Target, Peptidase C39 domain-containing protein: MATIPSAVNQTQAIQPAFKRVQQAVDHDCAFACIAMIVSKSLDDVMQVAIDKFGHPANGPYYVTEEMINKILAHYGFVSTIYKEVETGLVDIHNVAIVMVDYDPETEIGRHAIFVRDKTNAKQPIEYMIDPAYWITPAQYVRTDFQTLIPAWFIGVTPMNRISAKS

Starting minibinder: MDKEKTRAKFKEKMKRYSLSLFIEQVIRLFEKYLEKNGIESKELDEILEEMEILKDETNGKLSNEENEDRLFKLIDKFLDILEKVEQ

Modelled complex:
């Protein structure tokens, strides 16, 4: 029986900004992350990827940066390229798809979403929502950044946010 | 490739992933090793294919002791054959 880290227990009190979408298989974690951000089901996001952008329907394929950007744009979001986390969490946008559990030798990692909640500007709250099907279902809001370390990120912003206050 | 050091690295790495994602990590590391060292072996390739089958069988499922044991038997077999090929 695996021991749940103390930080994961602390995050149970956080009210996440996005409804968690769980990944179904290893290679759809990025689709689950997109689904959380755009408020759609995993199946809806995967169908858009297949029908509109040529993602293979059969077999597990990694989701490319280009695919992530195209799907987010389809749903009305602007996103960055992958950027390396160089300094720490400060590098990461307030909403981002982050690459965690990344091994530079294999170049294989997985995705979660990162959120910085600035509702209280003096005490921003930073957390991840983990779509992994193999973690404890009640423990999907993660703040254990010393264990689940963001290595890369794609920052995400709604397109209408850019002009909403002009 | 040092068998005991490799097994210890894999045990630590396995804690972070689903079983199938971990298998993919192992396959990728072994494939890179064979390519880097110019090793061509039908036996080693067959073991990697067995690992691919196990990866596909376990994708989307929680790990269990039976499937972990199956994986490490394949890892052990691969490393034993690799030692012979490298003699």
């Amino acid at each position: 029986m695996a021991t749940i880290p103390s930080a994961v227990n602390q995050t149970q009190a956080i009210q996440p900004a996005f409804k968690r979408v769980q990944q179904a298989v290893d290679h759809d974690c990025a689709f689950a992350c997109i689904a959380m951000i755009v408020s759609k089901s995993l199946d809806d996001v995967m169908q858009v990827a297949i029908d509109k952008f040529g993602h293979p329907a059969n077999g597990p394929y990694y989701v490319t940066e280009e695919m992530i950007n195209k799907i987010l744009a389809h749903y009305g979001f602007v996103s960055t390229i992958y950027k390396e986390v160089e300094t720490g969490l400060v590098d990461i946008h307030n909403v981002a798809i982050v690459m965690v559990d990344y091994d530079p030798e294999t170049e294989i990692g997985r995705h979660a979403i990162f959120v910085r909640d600035k509702t209280n500007a003096k005490q921003p709250i930073e957390y991840m929502i983990d779509p992994a099907y193999w973690i404890t279902p009640a423990q999907y809001v993660r703040t254990d950044f010393q264990t689940l370390i963001p290595a890369w990120f794609i920052g995400v912003t709604p397109m209408n946010r850019i002009s909403a206050k002009s | 490739m040092d068998k005991e050091k490799t097994r210890a690295k894999f045990k630590e790495k396995m804690k972070r992933y689903s079983l199938s994602l971990f298998i993919e990590q192992v396959i990728r590391l072994f494939e890179k090793y064979l390519e880097k060292n110019g090793i061509e072996s039908k036996e080693l390739d067959e073991i990697l294919e067995e690992m691919e089958i196990l990866k596909d069988e376990t994708n989307g499922k929680l790990s269990n002791e039976e499937n972990e044991d199956r994986l490490f038997k394949l890892i052990d077999k691969f490393l034993d054959i690799l030692e012979k090929v490298e003699q």

All structures, and all judgments of whether a swap strengthens, weakens or preserves binding, are computed rather than measured.

## Trial 1

The binder receives K13M, R16I, Q25E and K32W. Originally, its Lys13 and Arg16 form salt bridges with target Asp103 and Asp101, while its Gln25 and Lys32 hydrogen-bond to the target loop spanning Glu105 to Ile108. The variant is predicted to bind far worse than the starting design, which remains the running best. No reliable complex emerges. Removing positive charges and adding a negative one probably suits this acidic surface poorly.

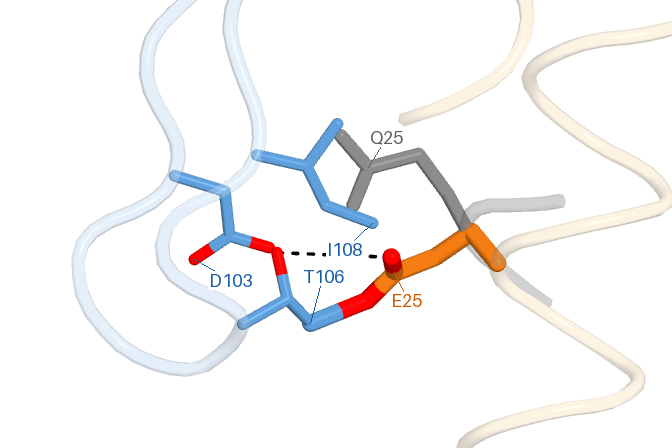
Q25E beside target Asp103, Thr106 and Ile108, with the old side chain gray, the new one orange and target residues blue. Throughout, dashed lines are the polar contacts of just the one model drawn; the text counts only contacts that most of the models share.

## Trial 2

The swaps are E24W, N59F and K61L. Binder Glu24 hydrogen-bonds to target His27 and Tyr62, binder Asn59 to the backbone of target Asp26, and binder Lys61 grazes target Tyr133. With these swaps, the complex is expected to be much less stable, and they are dropped. The new contacts are uncertain, but the aromatic rings may crowd sites that fit smaller residues.

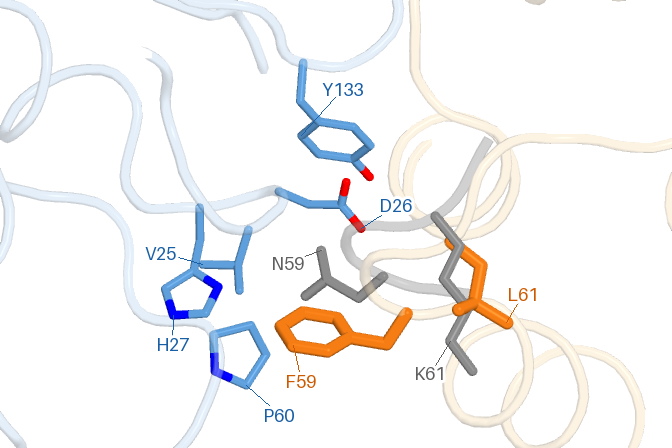
N59F and K61L with target Val25, Asp26, His27 and Tyr133.

## Trial 3

This trial combines E24M, R28F, L29A and N59Y. Binder Glu24, Arg28 and Leu29 together cover target Tyr62, Glu105, Thr106 and Ile108, while binder Asn59 lies against target Val25 and Asp26. Modelled interaction is strongly disfavoured, so the starting design stays. The variant cannot be placed reliably. A ring again replaces binder Asn59, making loss of its hydrogen bond one possible cause.

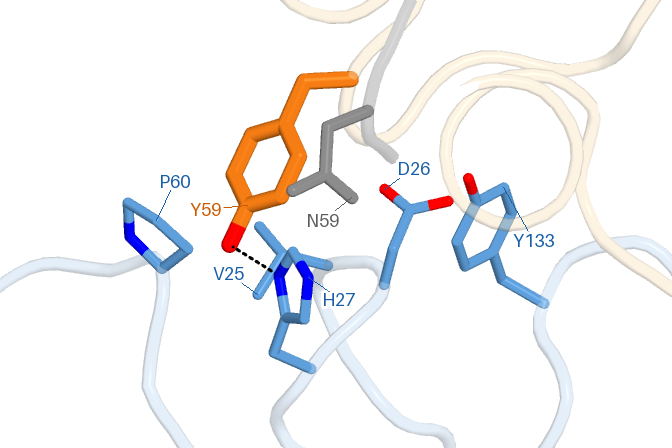
N59Y with target Val25, Asp26, His27 and Pro60.

## Trial 4

Q25V comes with K55S, E65Q and V85I. Of the replaced residues, only Gln25, on binder helix 2, steadily meets the target, hydrogen-bonding to its Thr106 and Ile108. With these swaps in place, predicted binding is about the same, and the running best is unchanged. Binder Val25 rests against target Ile108, while hydrogen bonds to target Tyr62 and Glu105 also disappear. Nonpolar contact may offset the polar losses.

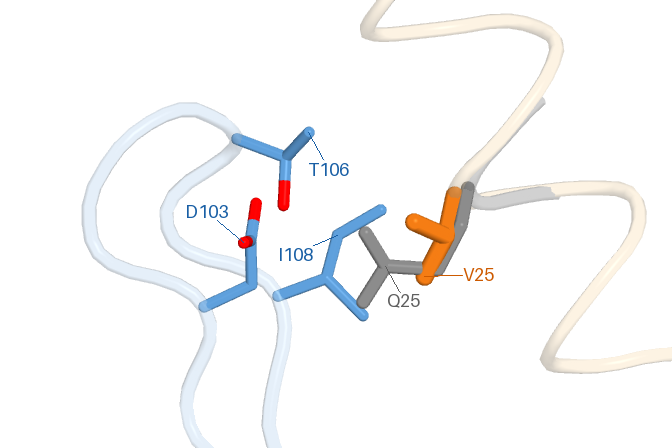
Q25V with target Asp103, Thr106 and Ile108.

## Trial 5

The binder takes S18L, S20H, Q25Y and G60W. Its Ser18 and Ser20 hydrogen-bond to target Asp26, its Ser18 and Gly60 backbone to target Tyr133, and its Gln25 to target Thr106. Predicted engagement fades sharply, and the swaps are discarded. No dependable binding geometry is found. Large side chains plausibly prevent the close approach that serine and glycine allow.

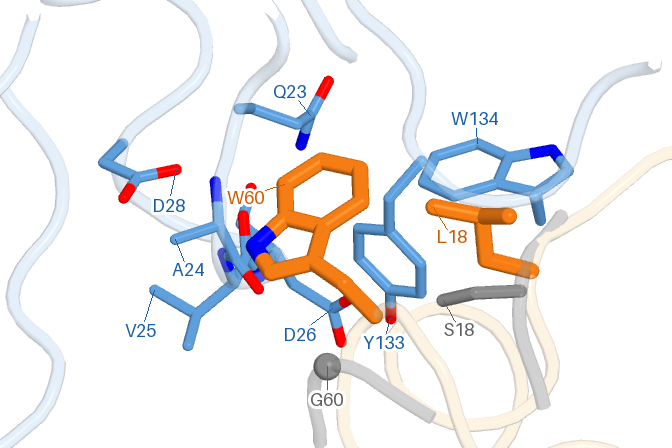
G60W and S18L, overlaid on the earlier design's pose, with target Asp26, Tyr133 and Trp134.

## Trial 6

The swaps are K9M, S20T, R28L and L62Q. In the binder, Lys9 has no steady partner, Ser20 bonds to target Asp26, Arg28 bonds to the backbone of target Thr106, and Leu62 leans on target Trp134. The variant is predicted to bind far worse and is not kept. Its contacts are unresolved. Threonine's extra methyl group might disturb the serine site, or polar glutamine might cover the tryptophan poorly.

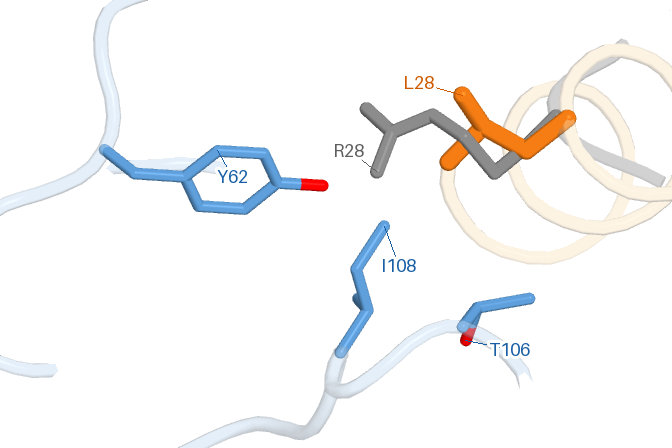
R28L with target Tyr62, Thr106 and Ile108.

## Trial 7

Y17R, S18P and Q25A are made together. In a binder loop, Tyr17 hydrogen-bonds to the backbone of target Asp101, and Ser18 to target Asp26 and Tyr133. Binder Gln25 meets target Thr106 and Ile108. If the binder acquires these swaps, the computed complex is much less stable, so the starting design stands.

Binder Arg17 only brushes the target, Ala25 touches target Thr106, and Pro18 sits against target Asp26 and Trp134. Binder Leu21 loses its backbone hydrogen bond to target Asp26, although binder Gly60 gains one. Proline lacks a hydroxyl, and the new contacts apparently cannot replace the original network.

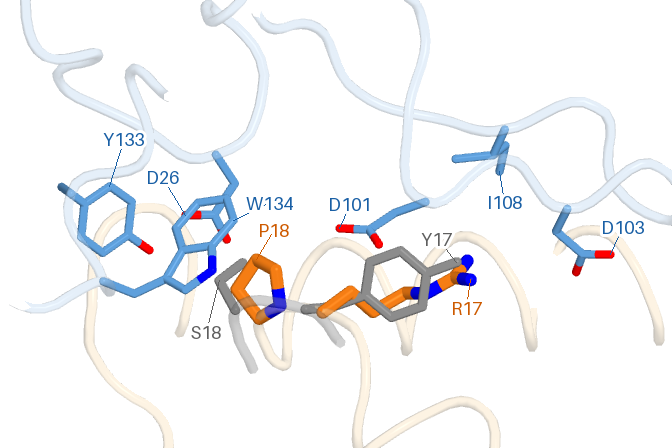
S18P and Y17R with target Asp26, Asp101, Tyr133 and Trp134.

## Trial 8

This trial introduces K13H, S18F and K61F. Binder Lys13 pairs with target Asp103, binder Ser18 bonds to target Asp26 and Tyr133, and binder Lys61 skims that tyrosine. Under this variant, interaction is predicted to be strongly disfavoured, and nothing carries forward. No trustworthy structure results, though losing the serine hydroxyl and a dependable positive charge could both contribute.

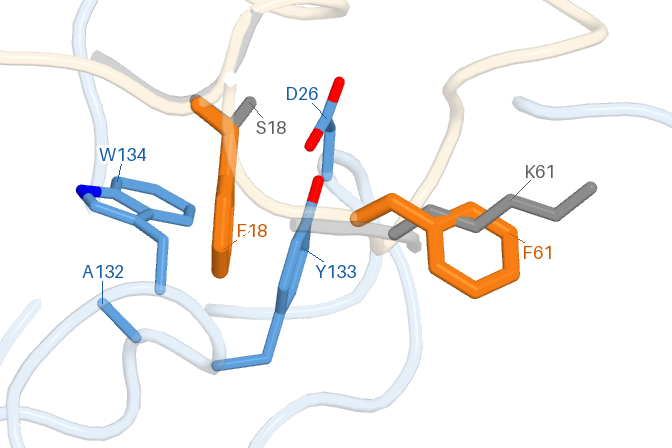
S18F and K61F, overlaid on the earlier design's pose, with target Asp26, Tyr133 and Trp134.

## Trial 9

The swaps are R16A, Y17K, E24K and Q25R. Binder Arg16 and Tyr17 hold target Asp101, while binder Glu24 and Gln25 both touch target Ile108. With these swaps in place, modelled binding is far worse, and the running best stays. The binder's position is unclear. It plausibly loses its grip on the aspartate while bringing long, charged side chains to a nonpolar spot.

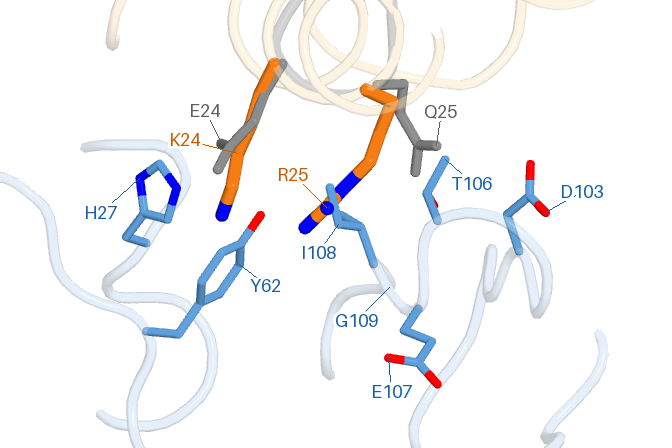
Q25R and E24K, overlaid on the earlier design's pose, with target His27, Tyr62, Thr106 and Ile108.

## Trial 10

The binder receives R16K, L21A and R28Y. Its Arg16 pairs with target Asp101, its Leu21 backbone bonds to target Asp26, and its Arg28 lies across target Thr106 and Ile108. Expected engagement falls steeply, and the variant is set aside. Without a reliable complex, contacts do not explain the drop, especially as lysine keeps the charge and alanine can keep a backbone bond.

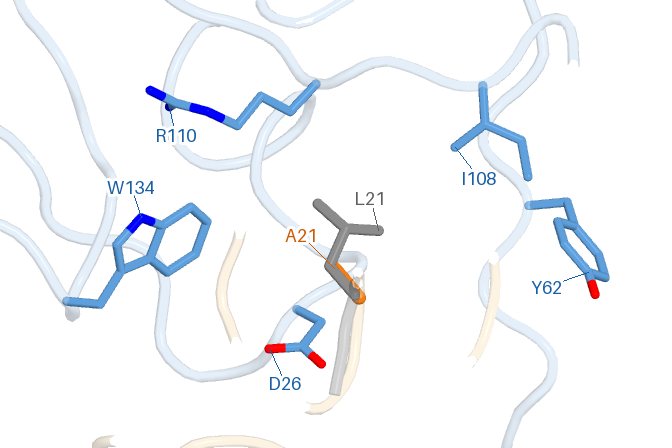
L21A with target Asp26, Ile108, Arg110 and Trp134.

## Trial 11

Q25V is combined with L29T, K42Q and K73R. Binder Gln25 bonds to target Thr106 and Ile108, binder Leu29 rests on target Glu105 and Thr106, and neither lysine makes steady contact. The variant is predicted to bind better and becomes the running best.

Binder Val25 and Leu21 now both meet target Ile108, and binder Thr29 only grazes target Thr106. Binder Lys32 trades its hydrogen bond to target Glu105 for packing. Nonpolar cover of the isoleucine may help, but Q25V gives no gain in trial 4, so the accompanying swaps appear to matter.

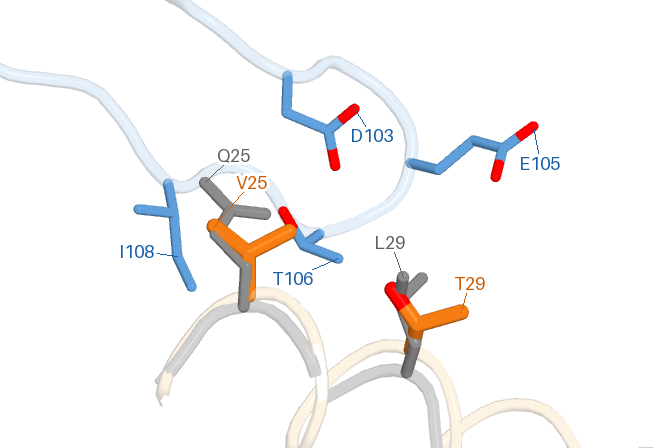
Q25V and L29T with target Glu105, Thr106 and Ile108.

## Trial 12

The swaps are E4Q, K32I and K77R. Of these binder sites, only Lys32 has steady contacts, with target Glu105 and Thr106. The complex is expected to be about as stable as before, and the trial 11 design is retained. Binder Ile32 still touches target Thr106, while binder Leu21 leaves target Ile108. The charge at binder position 32 seems dispensable.

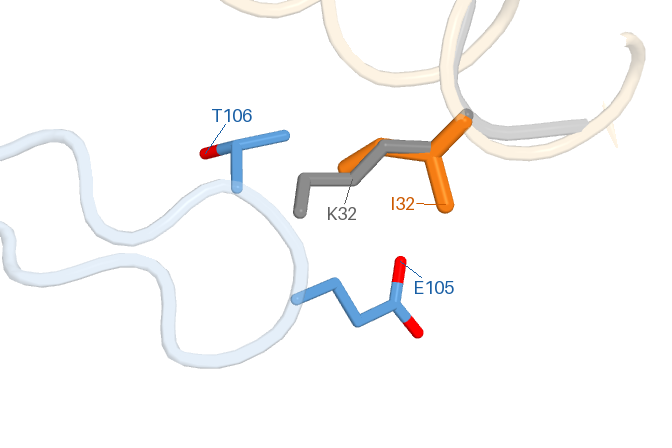
K32I with target Glu105 and Thr106.

## Trial 13

This trial makes L21A, R28E, T29V and N59I. Binder Leu21 nestles among target Asp26, Ile108 and Arg110. Binder Arg28 and, faintly, Thr29 touch target Thr106, and binder Asn59 bonds to the backbone of target Asp26. Computed interaction is strongly disfavoured, and the swaps are dropped. No clear arrangement emerges. Lost leucine packing, a lost asparagine bond and added negative charge are all candidate causes.

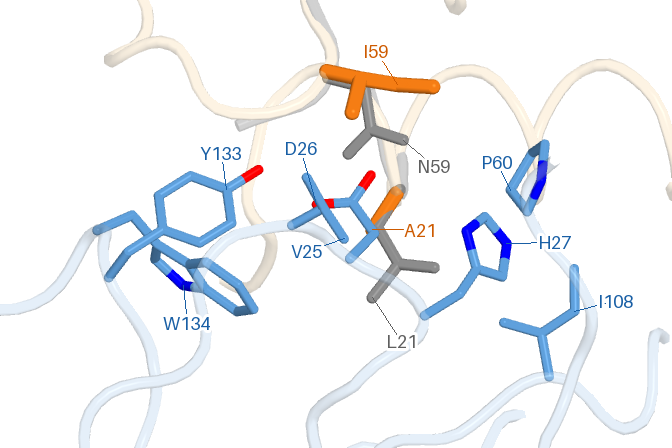
L21A and N59I, overlaid on the earlier design's pose, with target Val25, Asp26, His27 and Ile108.

## Trial 14

The binder takes E24D, V25L and T58R. Its Glu24 bonds to target Tyr62 and, like its Val25, touches target Ile108, while its Thr58 brushes target Tyr133. With these swaps in place, predicted binding is about the same, leaving the running best unchanged.

Binder Asp24 keeps the tyrosine bond, Leu25 reaches target Asp103 and Ile108, and Arg58 forms a salt bridge with target Asp26. However, binder Ser18 exchanges its earlier hydrogen bonds for one to that aspartate's backbone, and binder Lys9 loses a salt bridge it makes with target Glu105 in the running best. Gains and losses may cancel.

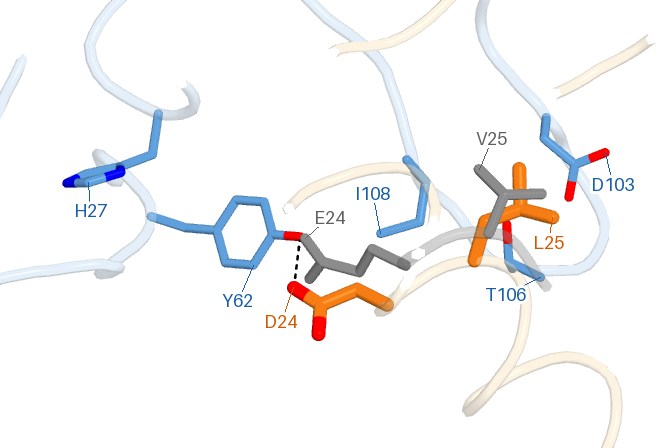
V25L and E24D with target Tyr62, Asp103 and Ile108.

## Trial 15

The swaps are F10L, I23A and E24V. Binder Phe10 and Ile23 lack steady target contacts, while binder Glu24 bonds to target Tyr62 and touches target Ile108. Predicted engagement intensifies, and the variant becomes the running best. Binder Val24 gives up the tyrosine but stays against the isoleucine. Removing a carboxylate near an acidic surface while keeping nonpolar contact may help, although the other swaps could act through the binder's fold.

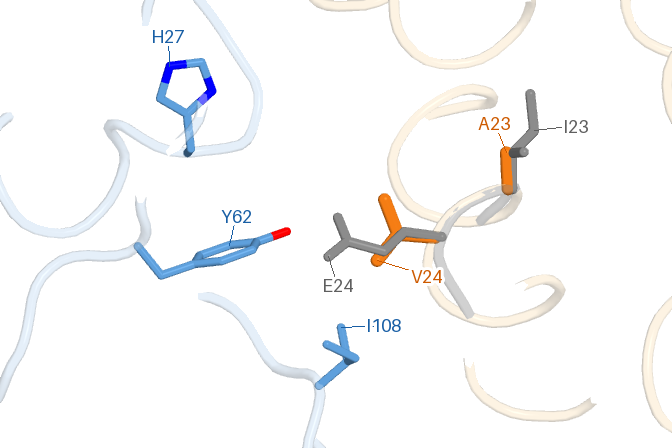
E24V and I23A with target His27, Tyr62 and Ile108.

## What the predictions favour

The best design overall carries F10L, I23A, E24V, Q25V, L29T, K42Q and K73R: MDKEKTRAKLKEKMKRYSLSLFAVVVIRTFEKYLEKNGIESQELDEILEEMEILKDETNGKLSNEENEDRLFRLIDKFLDILEKVEQ

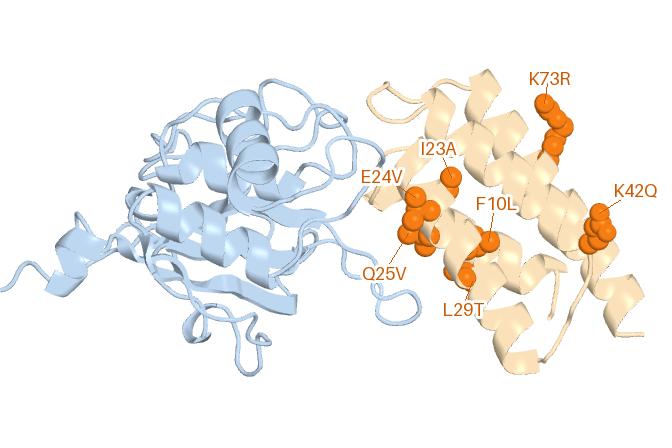
The final complex, with the target pale blue, the binder pale orange and side chains that differ from the start as orange spheres.

The predictions favour small hydrogen-bonding residues around target Asp26 and Tyr133, supplied by binder Ser18, Ser20, Asn59 and Gly60. Beside them, binder Leu21 and Leu62 lie against target Arg110 and Trp134. The target's acidic loop suits positive partners: binder Lys9 and Lys13 form salt bridges there, and binder Arg16 and Tyr17 meet target Asp101. Target Ile108 suits compact nonpolar side chains at binder positions 24 and 25, with Arg28 retained alongside, while position 32 tolerates isoleucine.

Every trial changes several residues, so individual effects remain inferences. Within that limit, the predictions argue against bulk at binder positions 18, 20, 59 and 60, trimming Leu21 to alanine, replacing Tyr17 or Arg28, placing a charged or aromatic residue at position 25, and removing the positive charges at positions 13 and 16.